# Substitutions at an antibody interface with an autophagy-related protein

The starting design was an antibody Fv modelled against an autophagy-related protein from fabids, with its heavy CDR3 loop lying along a target strand. All structures and outcomes described here came from prediction, and none was measured.

Target sequence: MPERRQAEAARIREKYPDRIPVIVERAEKTDVPEIDKKKYLVPADLTVGQFVYVVRKRIKLSPEKAIFIFVKNILPPTAAMMSAIYEENKDEDGFLYMTYSGENTFGMMI

Starting design: VH: QVQLKESGPGLVQPSQTLSLTCTVSGFSLTKYDVNWVRQATGRGLEWMGGVEFEGDIDYNSALKSRLTITRDTSKSQVFLKMHSLQSEDTATYYCARPDGGGFIPFEGMDAWGQGTTVTVSS VL: DIQMTQSPASLSASLGETVTIECRASEDIIKYLAWYQQKPGKSPQLLIYNTDTLHTGVPSRFSGSGSGTQYSLKINSLQSEDVASYFCQHESDGESTFGGGTKLELK

Predicted complex (target, then binder):
Amino acid sequence: MPERRQAEAARIREKYPDRIPVIVERAEKTDVPEIDKKKYLVPADLTVGQFVYVVRKRIKLSPEKAIFIFVKNILPPTAAMMSAIYEENKDEDGFLYMTYSGENTFGMMI
Amino acid sequence: QVQLKESGPGLVQPSQTLSLTCTVSGFSLTKYDVNWVRQATGRGLEWMGGVEFEGDIDYNSALKSRLTITRDTSKSQVFLKMHSLQSEDTATYYCARPDGGGFIPFEGMDAWGQGTTVTVSS
Amino acid sequence: DIQMTQSPASLSASLGETVTIECRASEDIIKYLAWYQQKPGKSPQLLIYNTDTLHTGVPSRFSGSGSGTQYSLKINSLQSEDVASYFCQHESDGESTFGGGTKLELK
């Protein structure tokens, strides 16, 4: 599986050098909808805030509900470029993993 | 070589059901979305719906009540059925594919069939 | 539903001129926009995706730009083979929407 993902990421990066392969998953304990599609080919010049908007639209989240997207359990700045997040946080398999939640704290609450 | 080819009847009667087949080659339906787009003579393009590579179906909300899209991945075929045909359904019908290779794409449809013309006689 | 408004509906220009076609979205589409060329009697062909990325084999005289709700297709040094209709497209929420099209003719 890791070797297949590595090959897939390498192929995609070669074909689309200005794109970032991203996997988006829902956090376990949240009330926001499940995402139906998890693998995204994201423009390198997109900001995190713009990608959060894409995820909101994909899960059809009500305008009044909050969503937070995490990388390695840390909330990245919304103004950060996805390319910067990718270079700093990509997995060994070449994908950037992101988790979304309706809560701004990842994991347990006090 | 990536190819898509539409097939079906050229002439249908009002109120009948249109059945079209898109036969694809050079790629797997489990890796690529396939969309249906139609174009009435002298008019613009209208997206009708499509099947996502994981199997989910999306419809144009204006057509949803009379449109059914299905696929058979083992035969490399995508099907379109549209009920209650009227004269304004006269169009060239295309199937087309965005280039995502198992990803949600940010690009448009990079491969198109040649189209099949359907006339709904009044 | 996002609406795509394309202008002009038709355009005449001379060889060698630069032409610009506009596409306006009813809301911010975050650069999710493609352009297509359709020559008479042919299927549409992808020109540009993601606002400004040329599809393989597309001549560099074509370029795209824009952000937010405003997007443009530019053709530098118009050639006779550029006689076609041009369409913008956006996809979100599993739905796709085309602009109304622009018919380009030579003077």

Numbering runs sequentially along each chain, and antibody residues are marked heavy or light. Heavy Phe103 sat among target residues including Ile12, Tyr40, Leu41 and Phe95, while heavy Ile104 paired its backbone with target Lys39 and Leu41. Heavy Glu52 and Glu54 formed salt bridges with target Lys37. The light chain covered the target helix bearing Tyr53, Val54 and Lys57.

## The heavy CDR3 loop and its light-chain flank

The first candidate combined heavy phenylalanine 53 to serine with light isoleucine 30 to valine, lysine 31 to glycine and tyrosine 49 to lysine. Its predicted interface was likely worse than that of the parent sequence. No reliable placement emerged. Light Ile30 had rested against target Gln50 and Tyr53, and light Tyr49 against target Arg19, so lost packing may have contributed.

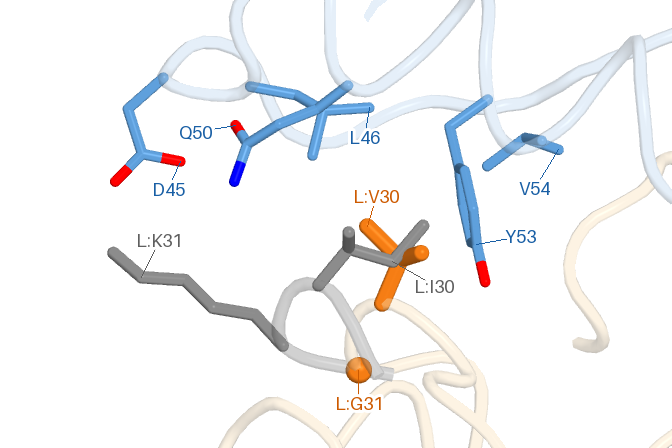
Light isoleucine 30 to valine and lysine 31 to glycine (old side chains gray, new orange) near target Asp45, Gln50 and Tyr53 (blue). The close-ups each come from a single predicted structure, whose polar contacts are dashed; some don't hold up in repeat predictions, and the text doesn't count them.

Heavy phenylalanine 53 to isoleucine, glycine 101 to arginine and phenylalanine 103 to asparagine, with light glutamate 27 to glutamine, gave far weaker predicted binding. The complex was poorly defined. The buried ring of heavy Phe103 and the charge pairing light Glu27 with target Lys57 were both removed, but their effects could not be separated.

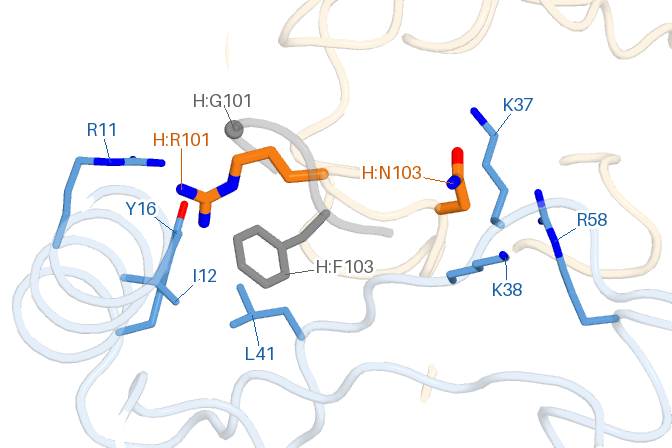
Heavy phenylalanine 103 to asparagine and glycine 101 to arginine, overlaid on the parent pose near target Arg11, Ile12 and Leu41.

The binder with heavy glycine 101 to tyrosine and light lysine 31 to asparagine was predicted to underperform the parent sequence severely. It could not be placed confidently. Heavy Gly101 had only grazed target Arg11 and light Lys31 had no consistent partner, so the contacts left this unexplained.

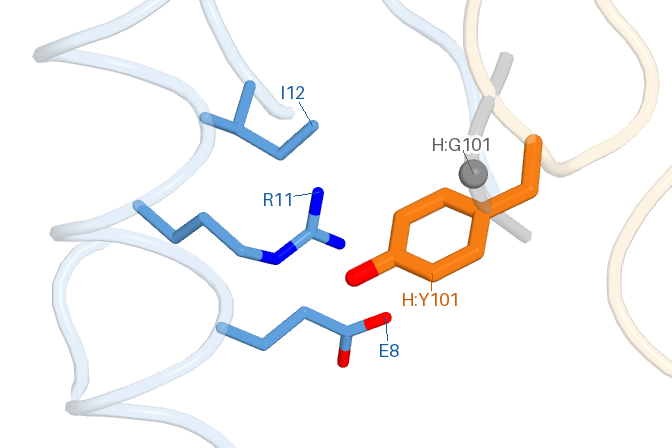
Heavy glycine 101 to tyrosine, overlaid on the parent pose near target Glu8, Arg11 and Ile12.

With heavy phenylalanine 103 to tyrosine and isoleucine 104 to glutamine, plus light tyrosine 32 to phenylalanine and serine 92 to phenylalanine, modelled binding surpassed that of the parent sequence. Heavy Tyr103 stayed in the pocket and added a hydrogen bond to target Glu8, while heavy Gln104 kept the backbone pairing with target Lys39. Light Phe32 reached target Leu46, and light Phe92 covered target Tyr53, Val54 and Lys57, where serine had scarcely made contact. Added polar and nonpolar contacts may both have helped. All four substitutions were carried forward.

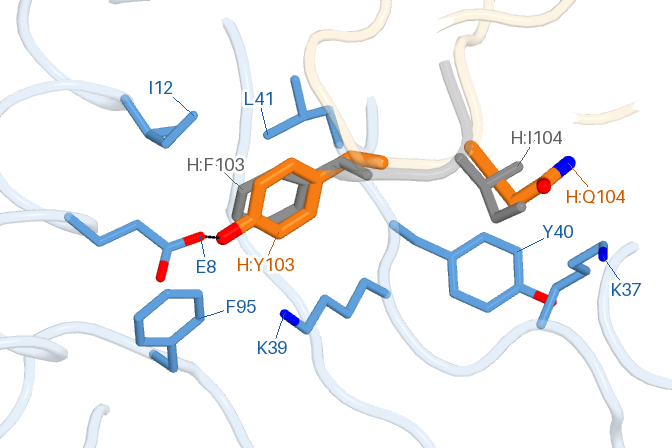
Heavy phenylalanine 103 to tyrosine and isoleucine 104 to glutamine with target Glu8, Lys39, Tyr40 and Leu41.

## The pocket and the surrounding charges

For heavy glutamate 52 to aspartate with glycine 102 to arginine, the computed interface was likely far worse than the new parent's. No dependable pose was found. The shorter acid may have missed target Lys37 and Arg58, or arginine, replacing a glycine without steady contacts, may have been repelled by this basic surface.

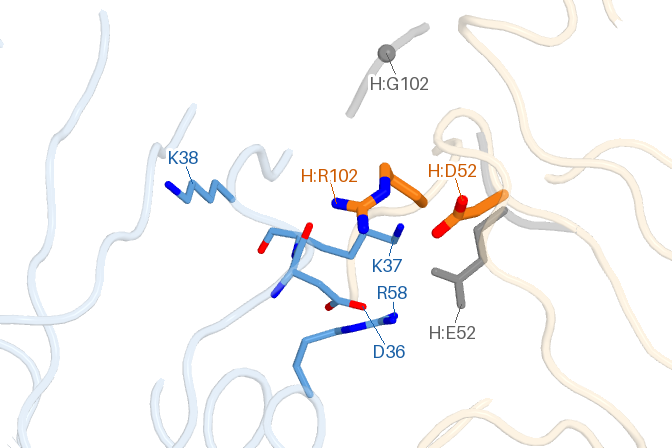
Heavy glutamate 52 to aspartate and glycine 102 to arginine, overlaid on the parent pose near target Lys37 and Arg58.

Heavy glycine 101 to glutamate was about equivalent to the parent sequence in predicted binding. Where glycine had brushed target Tyr16, glutamate made a backbone hydrogen bond to it and salt bridges with target Arg11 and Lys15. The cost of shedding water may have offset these gains, and the substitution was not kept.

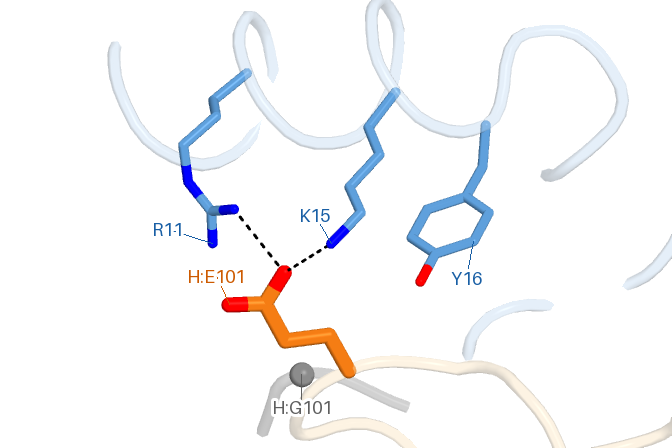
Heavy glycine 101 to glutamate with target Arg11, Lys15 and Tyr16.

The candidate with heavy tyrosine 103 to leucine was predicted to fall far short of the parent sequence. Its placement became uncertain. Leucine, although hydrophobic, probably could not fill the space between target Ile12, Leu41 and Phe95 as either aromatic ring had.

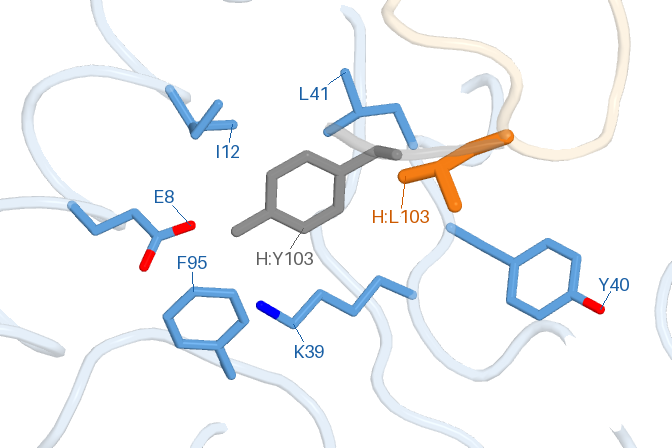
Heavy tyrosine 103 to leucine, overlaid on the parent pose near target Ile12, Leu41 and Phe95.

With heavy aspartate 99 to isoleucine, tyrosine 103 to lysine and phenylalanine 106 to asparagine, plus light asparagine 50 to histidine, computed binding trailed the parent's by a wide margin. No clear arrangement resulted. Putting a charge in the pocket was a plausible cause, although the hydrogen bond from heavy Asp99 to target Tyr16 and the broad packing of heavy Phe106 were also at stake.

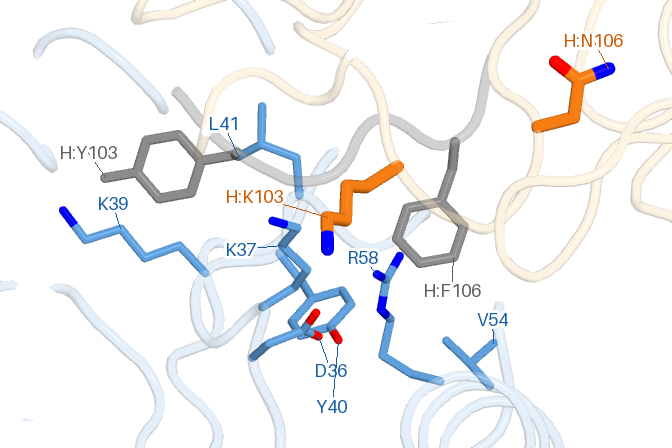
Heavy tyrosine 103 to lysine and phenylalanine 106 to asparagine, overlaid on the parent pose near target Tyr40, Leu41 and Val54.

For heavy glycine 102 to aspartate with light phenylalanine 32 to tryptophan, the predicted interface was likely much poorer than the parent's. The pose was unresolved. Tryptophan may have been too large beside target Leu46 and Val54, or the heavy loop may have needed glycine's flexibility.

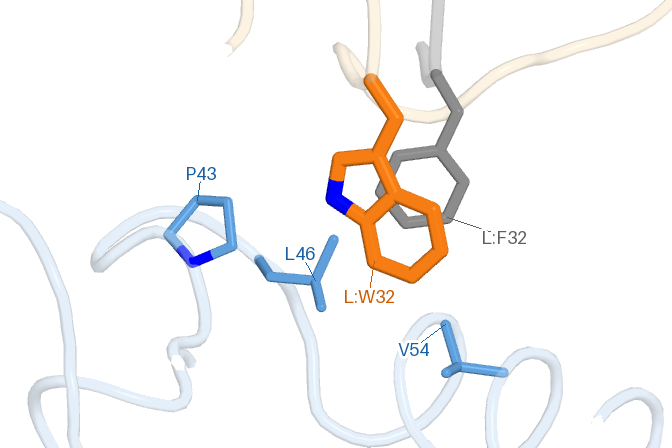
Light phenylalanine 32 to tryptophan with target Pro43, Leu46 and Val54.

Light aspartate 93 to glutamine gave far weaker modelled binding than the parent sequence. Glutamine still touched target Arg58 but lost the salt bridge and the hydrogen bond to its backbone. The bridge from heavy Glu54 to target Lys37 also disappeared. A negative charge therefore appeared valuable against this basic patch.

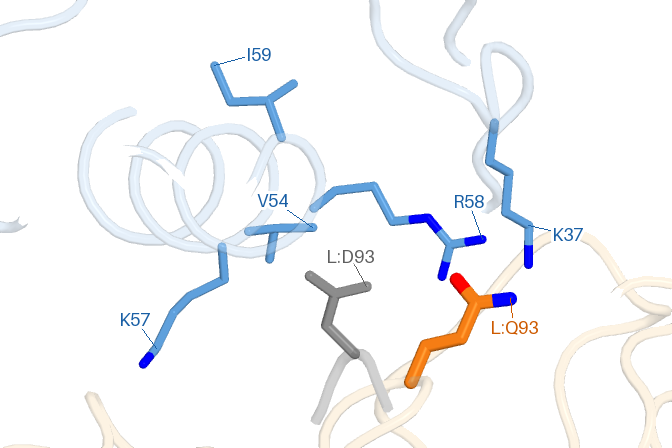
Light aspartate 93 to glutamine with target Lys37, Lys57 and Arg58.

The binder with heavy aspartate 99 to leucine and glutamine 104 to asparagine was expected to underperform the parent sequence greatly. It adopted no convincing pose. Leucine's side chain could not hydrogen-bond to target Tyr16, and asparagine may have disturbed the strand pairing at target Lys39, but neither was tested alone.

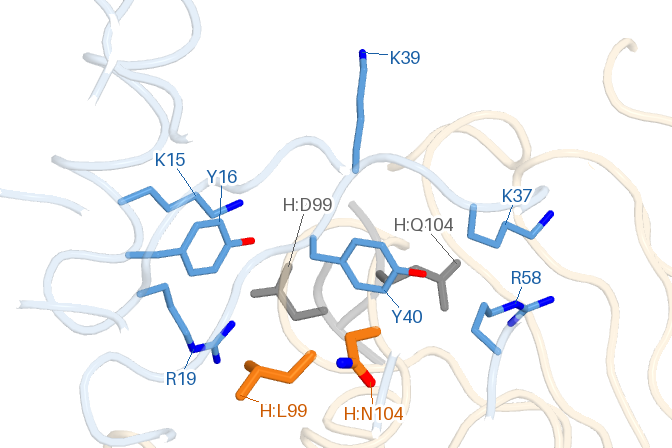
Heavy glutamine 104 to asparagine and aspartate 99 to leucine, overlaid on the parent pose near target Tyr16, Lys39 and Tyr40.

Predicted binding by the heavy glutamate 54 to leucine variant lagged far behind the parent's. The antibody was no longer reliably positioned. Glutamate had formed a salt bridge with target Lys37, whose charge probably suited a nonpolar neighbour poorly.

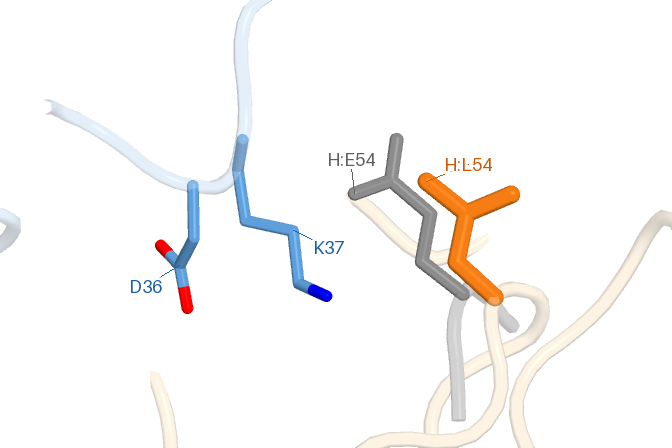
Heavy glutamate 54 to leucine, overlaid on the parent pose near target Asp36 and Lys37.

## The surface around target Leu41 and Asp45

For heavy proline 105 to leucine, the computed interface was likely better than that of the parent sequence. Proline had made no lasting contact, whereas leucine lay against target Tyr16 and Leu41 and formed a backbone hydrogen bond to target Arg19. Added nonpolar contact and a freer backbone apparently outweighed some packing lost by heavy Asp99 and Phe106. The substitution was retained.

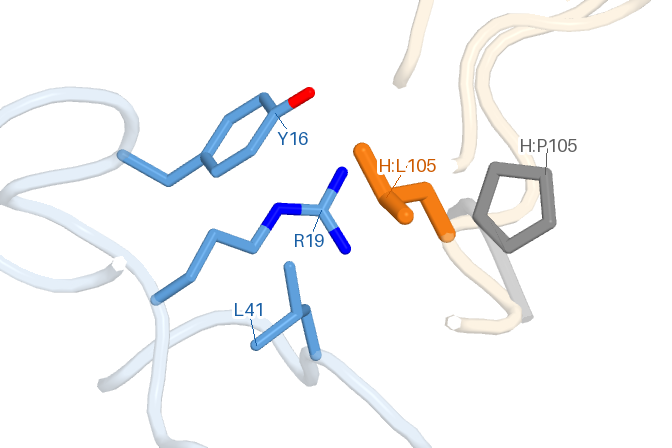
Heavy proline 105 to leucine with target Tyr16, Arg19 and Leu41.

Light lysine 31 to isoleucine with threonine 53 to lysine gave stronger predicted binding than the updated parent, and both were kept. Neither new residue steadily touched the target, and light Lys31's salt bridge with target Asp45 was lost, so direct contacts did not explain the gain. New contacts elsewhere, including light Asp28 against target Tyr53, suggested a shift in seating.

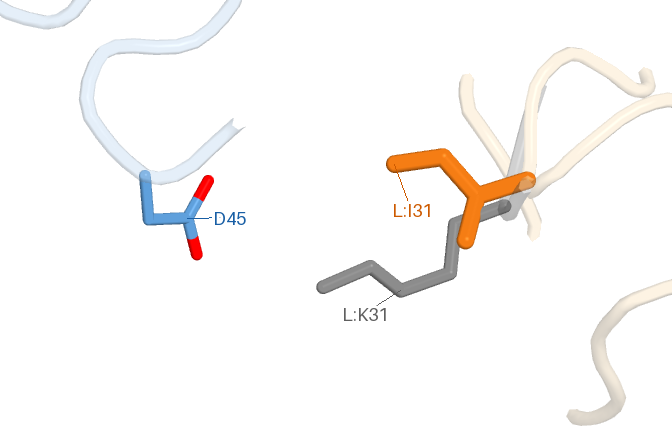
Light lysine 31 to isoleucine with target Asp45.

The candidate with heavy phenylalanine 106 to glycine was predicted to underperform the parent sequence. The ring's packing against target Tyr40 and Val54 vanished. Heavy Leu105 took up those contacts but left target Tyr16 and Arg19, suggesting that one side chain could not cover both surfaces.

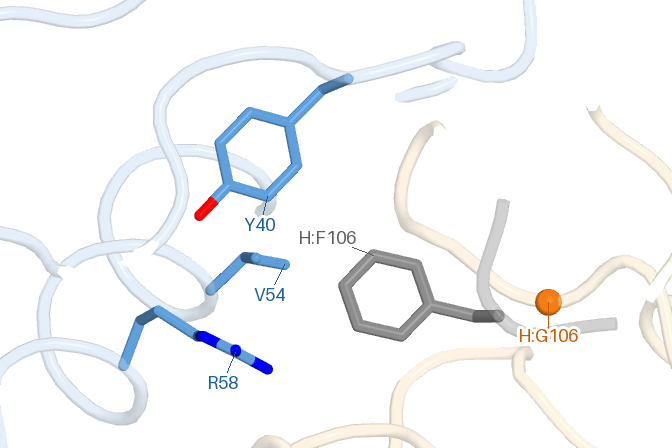
Heavy phenylalanine 106 to glycine with target Tyr40, Val54 and Arg58.

## The whole interface

The best design carried heavy Tyr103, Gln104 and Leu105 with light Ile31, Phe32, Lys53 and Phe92. Its interface was confidently modelled, and its predicted binding was far better than that of the starting design.

Final design: VH: QVQLKESGPGLVQPSQTLSLTCTVSGFSLTKYDVNWVRQATGRGLEWMGGVEFEGDIDYNSALKSRLTITRDTSKSQVFLKMHSLQSEDTATYYCARPDGGGYQLFEGMDAWGQGTTVTVSS VL: DIQMTQSPASLSASLGETVTIECRASEDIIIFLAWYQQKPGKSPQLLIYNTDKLHTGVPSRFSGSGSGTQYSLKINSLQSEDVASYFCQHEFDGESTFGGGTKLELK

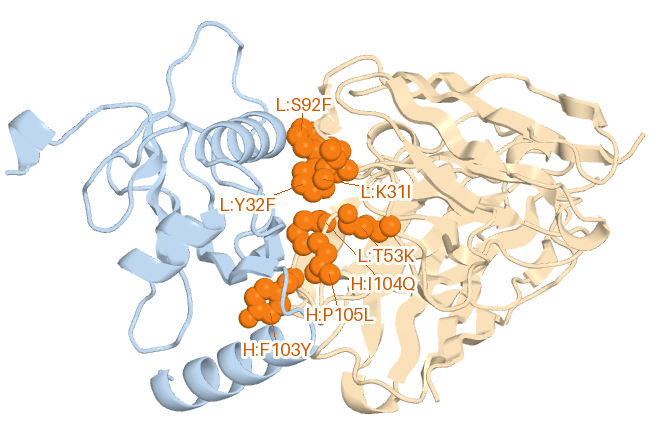
The final complex, with the target pale blue, the binder pale orange and side chains differing from the start as orange spheres.

The predictions favored an aromatic ring at heavy 103 in the target's Ile12, Leu41 and Phe95 pocket, backbone pairing at heavy 104, and hydrophobic side chains at heavy 105 and 106. Phenylalanines at light 32 and 92 suited the surface around target Leu46 and Val54, although they were introduced only within a group. Acids were preferred at heavy 54 and light 93, near target Lys37 and Arg58, even though their salt bridges were absent from the final model. The predictions argued against making those acids neutral or removing the rings at heavy 103 and 106, and extra salt bridges from heavy 101 brought no evident advantage.